# Fitting a minibinder to a Streptomyces inositol monophosphatase family protein

An exposed strand edge needs backbone hydrogen-bond partners, while a nonpolar helical surface needs side chains that fit its contours. This site on a Streptomyces inositol monophosphatase family protein presented both, with charged residues nearby. All structures and outcomes here came from computer prediction, and real binding may differ.

Target sequence, possibly a single domain: YTALAGAGAFVDGRPLHVSRTGELGLGIVATSQARPDEDEGVVRRVGSSITAMLFDALVVRTSVPATLHLVNVAAGRIDAFWQFAGARADLLPGALLVTEAGGRISDTEGRPWTPQSDSFLAAAPALHAQAVATLSR

Starting 80-residue binder: ETVTVTFPAGPNGEVIIVVHREGDDVTVVVILVEEDPDRHEETAEVELMTTFNLDDPDDRVEIEQTTENGVVTITLRLVN

The predicted pose of the binder on its target:
Amino acid sequence: YTALAGAGAFVDGRPLHVSRTGELGLGIVATSQARPDEDEGVVRRVGSSITAMLFDALVVRTSVPATLHLVNVAAGRIDAFWQFAGARADLLPGALLVTEAGGRISDTEGRPWTPQSDSFLAAAPALHAQAVATLSR
Amino acid sequence: ETVTVTFPAGPNGEVIIVVHREGDDVTVVVILVEEDPDRHEETAEVELMTTFNLDDPDDRVEIEQTTENGVVTITLRLVN
Repeated sequence: YTALAGAGAFVDGRPLHVSRTGELGLGIVATSQARPDEDEGVVRRVGSSITAMLFDALVVRTSVPATLHLVNVAAGRIDAFWQFAGARADLLPGALLVTEAGGRISDTEGRPWTPQSDSFLAAAPALHAQAVATLSR
Repeated sequence: ETVTVTFPAGPNGEVIIVVHREGDDVTVVVILVEEDPDRHEETAEVELMTTFNLDDPDDRVEIEQTTENGVVTITLRLVN
């Protein structure tokens, strides 16, 4: 298998694309768990975010690891992923993947994400603003 | 310039390759996704993340993927 590429995301040579889901109420969304030794404020923020999404999204999933969730966003299997804590530098490979698959990356307030950001959001572009609205309450 | 990574993969493993261009830099990420046979759960592991600096805006990344005896080899080469 040989290919030439200037940009994009591919699985075994086939392009990856995020979902076209346009309403959060039809969305499947996921987050990672906070560790028990996380700062209490981070743990509470994670809990509050899950509660907010339970009111707004169709399905909410929680599990580890973050990279698998980002693969699923890039493949259109889930519609959004967010995280408040954890090793933020580990999110960069998945963030590039979602970007090249046509998704939107930001912090949970919709600001540009960097490895120094306090939070992370990857979403299908049609859901991104709705996810920001839910997560920033 | 040529970068090569090798890693073992099961017969149902899928290799994801990301090519992200930002200005004069191209970053390539290689991710292996496969099922953990002991847990019946998928895993995703980053096998490589490397950046090429492009001297020429027309340069492209040539990607070669081969599998022999359950070992995947990815060769990345900057070409004009």

The binder's strand 2 paired with the target's backbone at G8, F10 and D12, while its strand 5 ran alongside target Y1 to A5. Strands 2, 3 and 4 covered the target helices bearing L68 and L96. Each variant was made from the best design so far and compared with it.

## The strand edge and the helical face

Q65R, on binder strand 5, came out ahead in the prediction and was kept. Arginine preserved the contacts with target Y1 and turned a hydrogen bond to target D12 into a salt bridge. Pairing opposite charges plausibly helped, at least in this background.

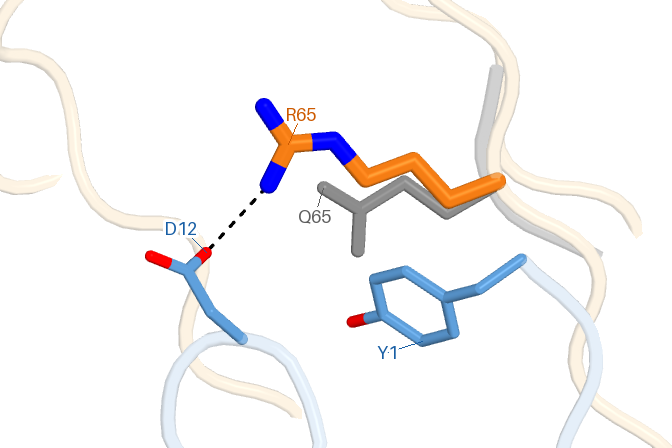
Q65R near target Y1 and D12, with the old side chain gray, the new one orange and target residues blue. Each close-up shows one of several predicted models, with close polar atoms joined by dashes; the discussion ignores those that don't recur across predictions.

With V18F, on strand 2, the modelled interaction got much weaker. Phenylalanine retained valine's contacts with target L96, L97 and E100 and reached A9, but neighbouring binder V19 lost its backbone bond to target G8. The ring probably pushed the paired strands apart.

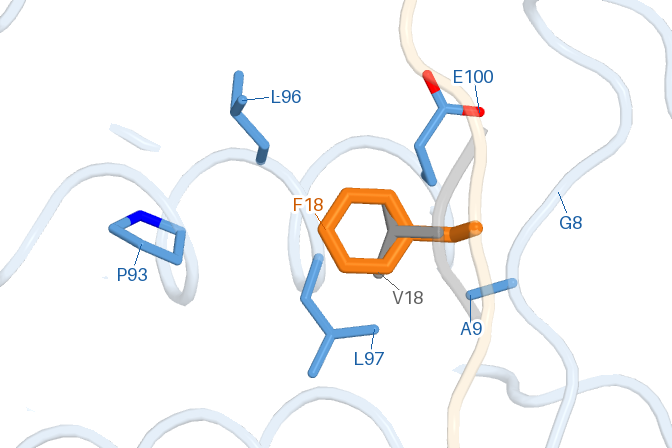
V18F among target G8, A9, P93, L96, L97 and E100.

E42A+A44L+M49G, all on strand 4, fell far behind in the prediction. Alanine still touched target L68, but leucine 44 kept only T67 and lost L68, and glycine gave up methionine's contacts with target L92 and P93. Binder V15 also lost its hydrogen bonds to target D12. No single mutation could be blamed.

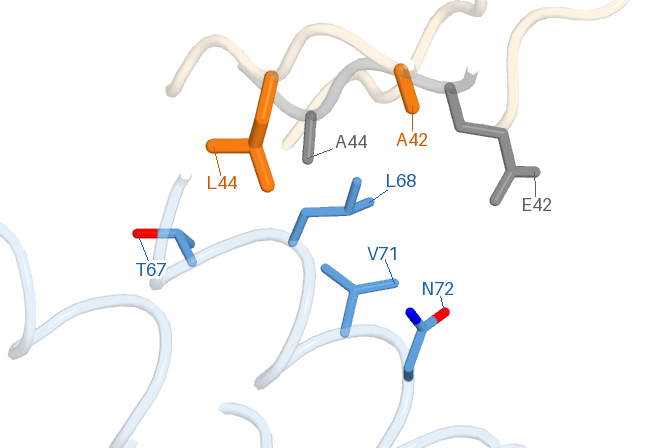
A44L and E42A beside target T67, L68, V71 and N72.

V18Y+I63F also weakened the modelled interaction greatly. Tyrosine hydrogen-bonded to the backbone of target P93, yet binder V19 again lost its bond to target G8. Phenylalanine 63 lay against target Y1 to A3 without isoleucine's backbone bond to A3. The extra contacts apparently could not compensate for disturbed strand pairing.

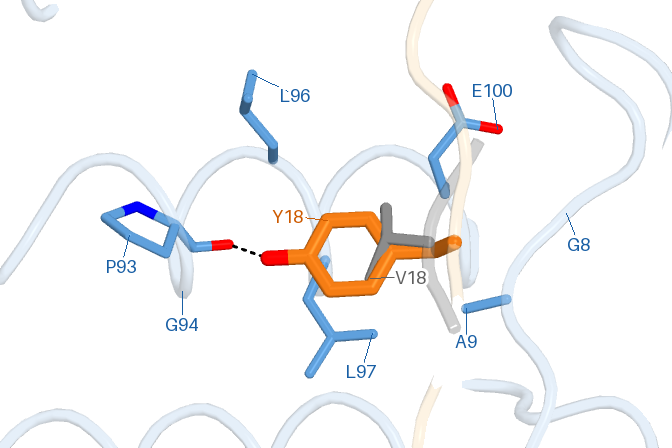
V18Y surrounded by target G8, A9, P93, L96, L97 and E100.

## Along strands 4 and 5

D59S+E62Q left the prediction essentially unchanged. Binder loop position 59 had no stable contact either way, and glutamine 62 rested against target T2 and L4 as glutamate had. Neither negative charge seemed necessary.

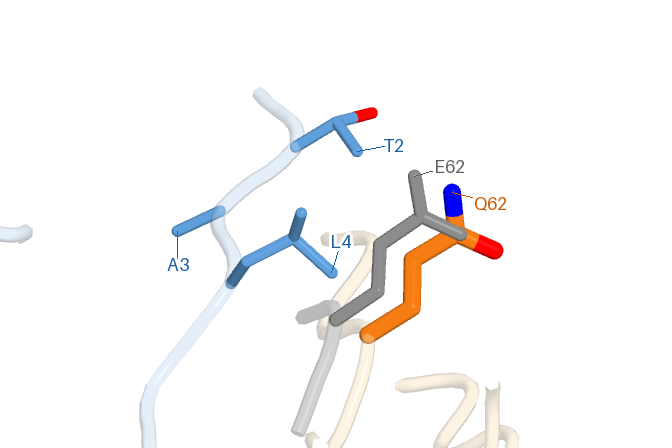
E62Q alongside target T2, A3 and L4.

The prediction put A44V+V46A+E62L far behind. Valine 44 kept the contacts with target T67 and L68, but alanine 46 no longer reached P93, and leucine 62 traded target T2 and L4 for a glancing contact with A3. Binder I16 and V33 also lost target L16 and V71, respectively, suggesting a wider loosening.

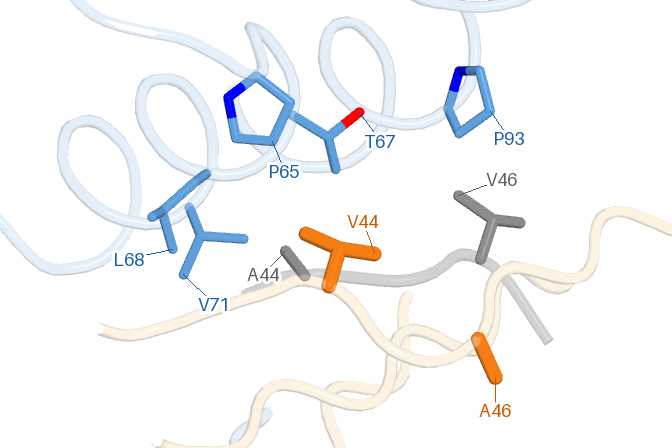
A44V and V46A facing target T67, L68, V71 and P93.

E64L, on strand 5, made no real difference to the modelled interaction. Both side chains only grazed target Y1 and T2, so leucine presumably had little surface to bury.

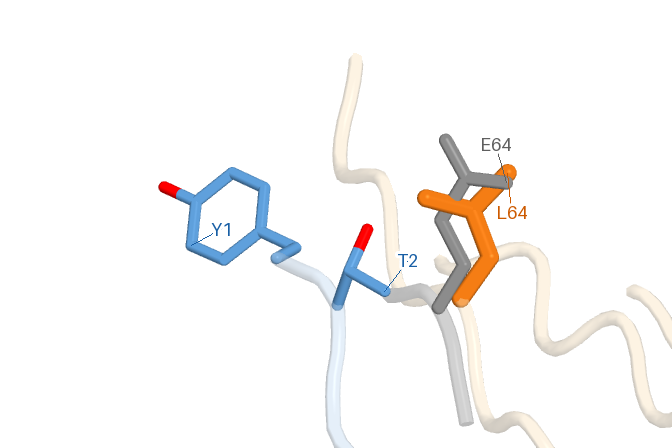
E64L next to target Y1 and T2.

I17V+E42P+A44L came out behind in the prediction. Valine 17 preserved the backbone bond to target F10 and proline still touched L68, but leucine 44 again lost L68, and binder I16 lost target L16. Leucine may have been too large here, although proline, which lacks a backbone NH, also suits strands poorly.

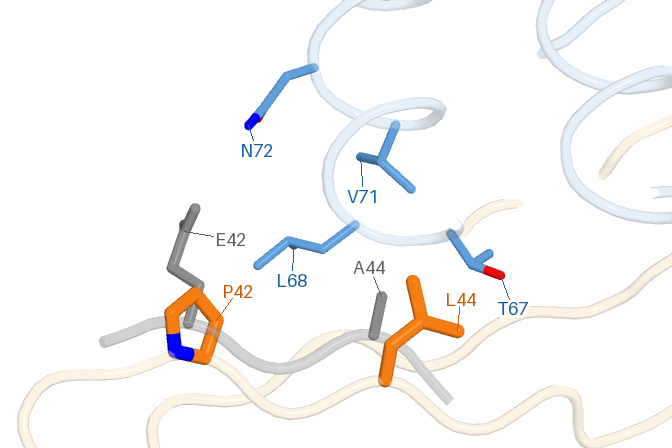
A44L and E42P near target T67, L68, V71 and N72.

E62R finished about level in the prediction. Arginine contacted target T2 and L4 as glutamate had, and binder E64 settled against T2. With no charged partner among its contacts, position 62 seemed indifferent to charge.

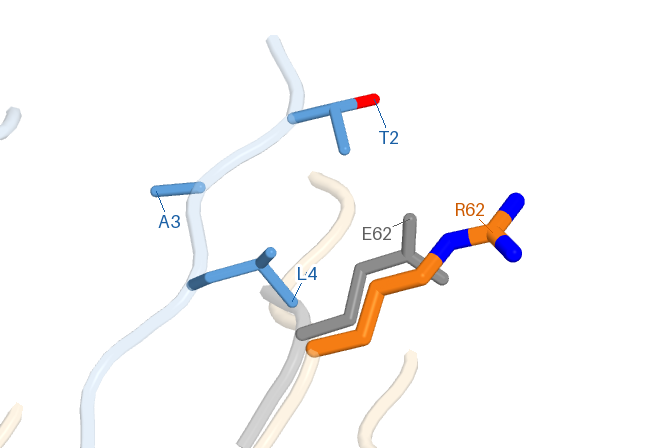
E62R beside target T2, A3 and L4.

## Around target D12, R77 and the start of the chain

The modelled interaction got stronger with E14R+V15T, and both strand 2 mutations were carried forward. Arginine kept the contact with target V11 and removed a negative charge from beside target D12, though it sat near the positive target R77. Threonine, β-branched like valine, preserved the hydrogen bonds to D12. Relief of repulsion was a plausible cause, but neither mutation was tested alone.

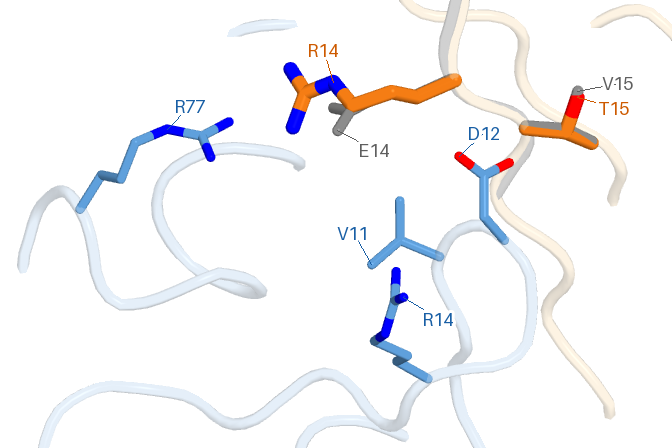
E14R and V15T near target V11, D12 and R77.

E42K+R60I weakened the modelled interaction. Lysine still touched target L68 but brought a positive charge near target R77. That repulsion may have outweighed both isoleucine's closer contact with target L4 and a new salt bridge from binder R14 to target D12.

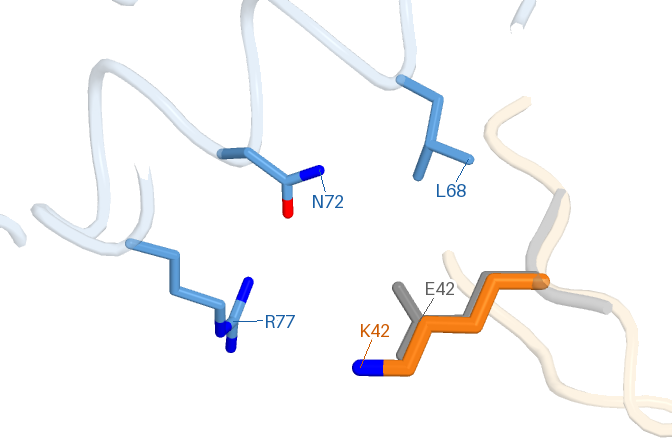
E42K beside target L68, N72 and R77.

I63Y, on strand 5, neither gained nor lost ground in the prediction. Tyrosine kept the backbone bond to target A3 and added packing against it. This tolerance of a ring hinted that position 18 had been the greater problem in V18Y+I63F.

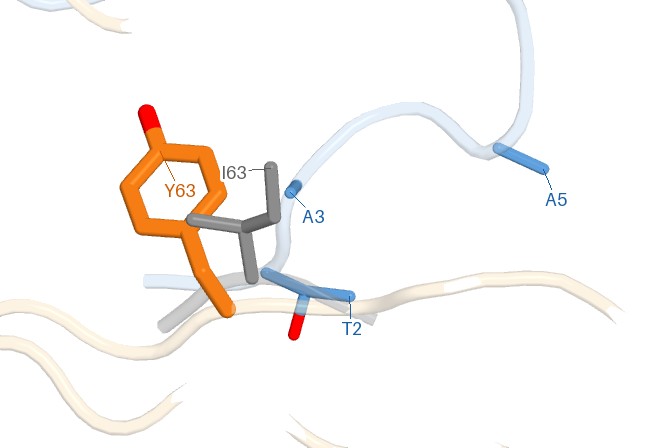
I63Y alongside target T2, A3 and A5.

E64Q+R65E dropped behind in the prediction. Glutamine 64 leaned on target T2 and glutamate 65 bonded to the backbone of target Y1, but the salt bridge to target D12 gave way to neighbouring negative charges. That repulsion was the likeliest cause.

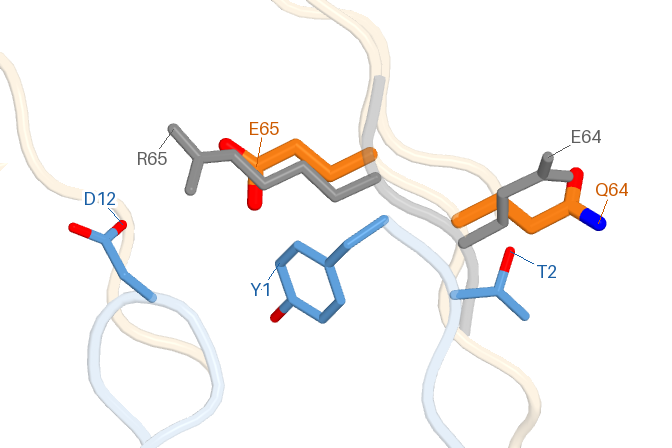
R65E and E64Q near target Y1, T2 and D12.

## The target's glycine-rich loop and its surroundings

E1R+V19R+D58N came out ahead in the prediction, and all three mutations were kept. Arginine 19, on strand 2, retained valine's contacts with target G6, A7 and G8 and extended to L4, while binder E62 lost L4 and I63 lost its bond to target A3. Binder loop positions 1 and 58 made no lasting contact. Arginine's reach may have helped, as may the more positive overall charge.

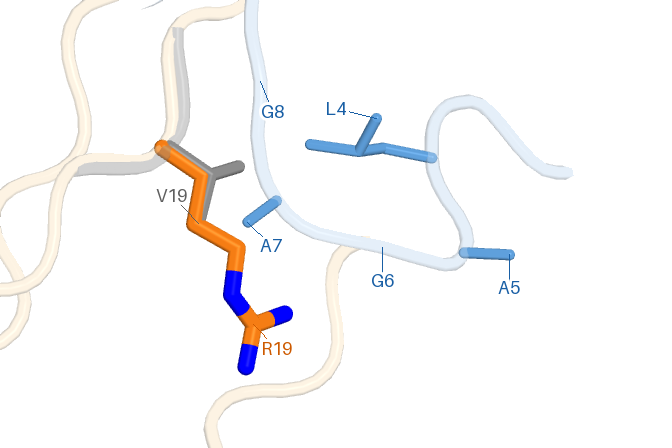
V19R along the target loop from L4 to G8.

Reverting position 65 with R65Q left the modelled interaction about the same, and arginine stayed. Glutamine only brushed target D12, so the salt bridge appeared dispensable in this background, despite the earlier gain.

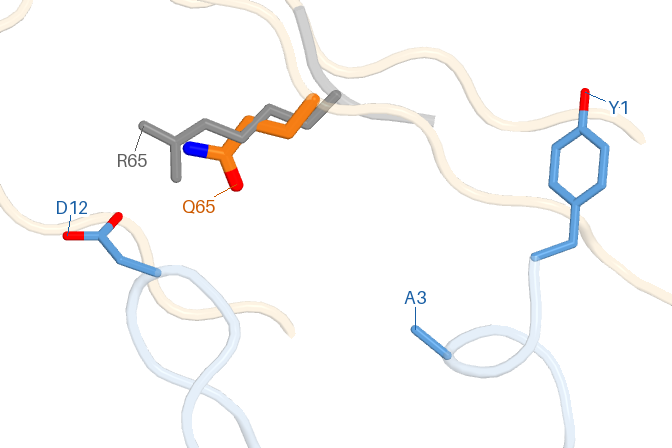
R65Q near target Y1, A3 and D12.

With I17K+R19H, the modelled interaction got weaker. The backbone bonds to target F10 and G8 survived, but the shorter histidine kept A7 while losing L4 and G6. The lost reach may have mattered, as may replacing strand-favoring isoleucine with lysine.

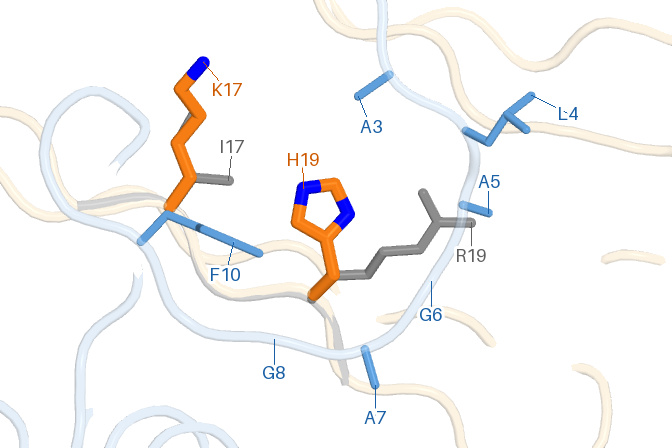
R19H and I17K facing target A3 to G8 and F10.

V29F, on strand 3, landed far behind in the prediction. Phenylalanine kept target P93 and reached L96, but binder V18 and T27 lost L96, and binder M49 lost target L92. The ring probably crowded out neighbours that already fitted.

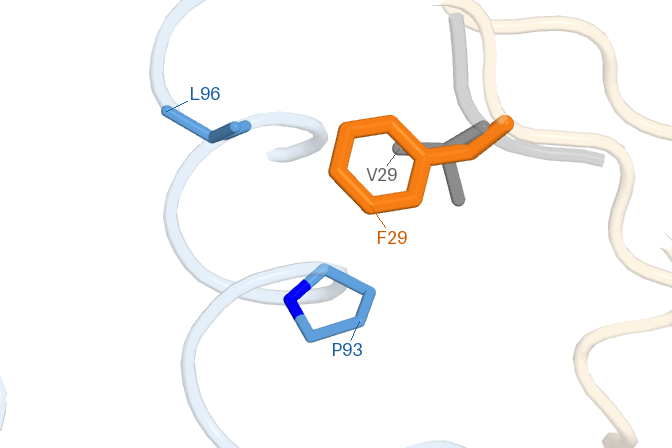
V29F against target P93 and L96.

## What this target wants from a binder

The best design overall carried E1R+E14R+V15T+V19R+D58N+Q65R. It came out far ahead of the start, with a confidently predicted interface.

Final binder sequence: RTVTVTFPAGPNGRTIIVRHREGDDVTVVVILVEEDPDRHEETAEVELMTTFNLDDPNDRVEIERTTENGVVTITLRLVN

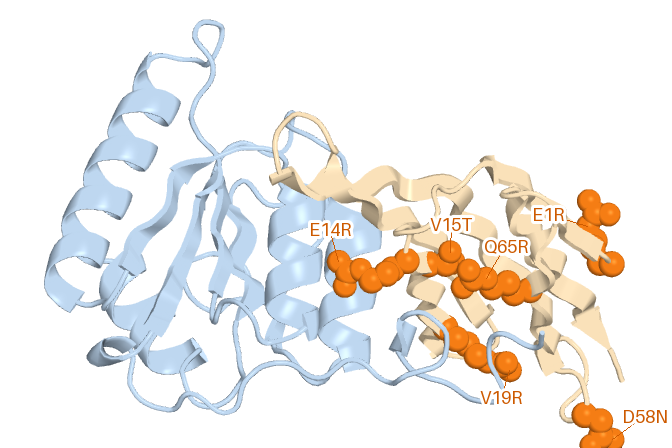
The final complex, with the target pale blue, the binder pale orange and side chains changed from the start as orange spheres.

The predictions favored intact backbone pairing from binder positions 15, 17 and 19 to target D12, F10 and G8. Over the helices they favored the original small or aliphatic side chains: binder I16 and V33 on target V71, V18 on L96 and L97, A44 on T67 and L68, and V29, V46 and M49 around P93. Binder T27 and H20 also covered target L96, with H20 hydrogen-bonding to E100, though neither was varied.

At the rim, the predictions favored designs with a long arginine at binder position 19, arginine at 14, and arginine or glutamine at 65. Binder E42 formed a salt bridge with target R77 in the final model, supporting an acid there. Positions 62 to 64 tolerated several individual substitutions without benefit.

The clearest things to avoid were aromatic rings at binder positions 18 and 29. Evidence from combined mutations also argued against leucine at 44, shrinking 46 or 49, an acid near target D12, and lysine at 42 beside target R77.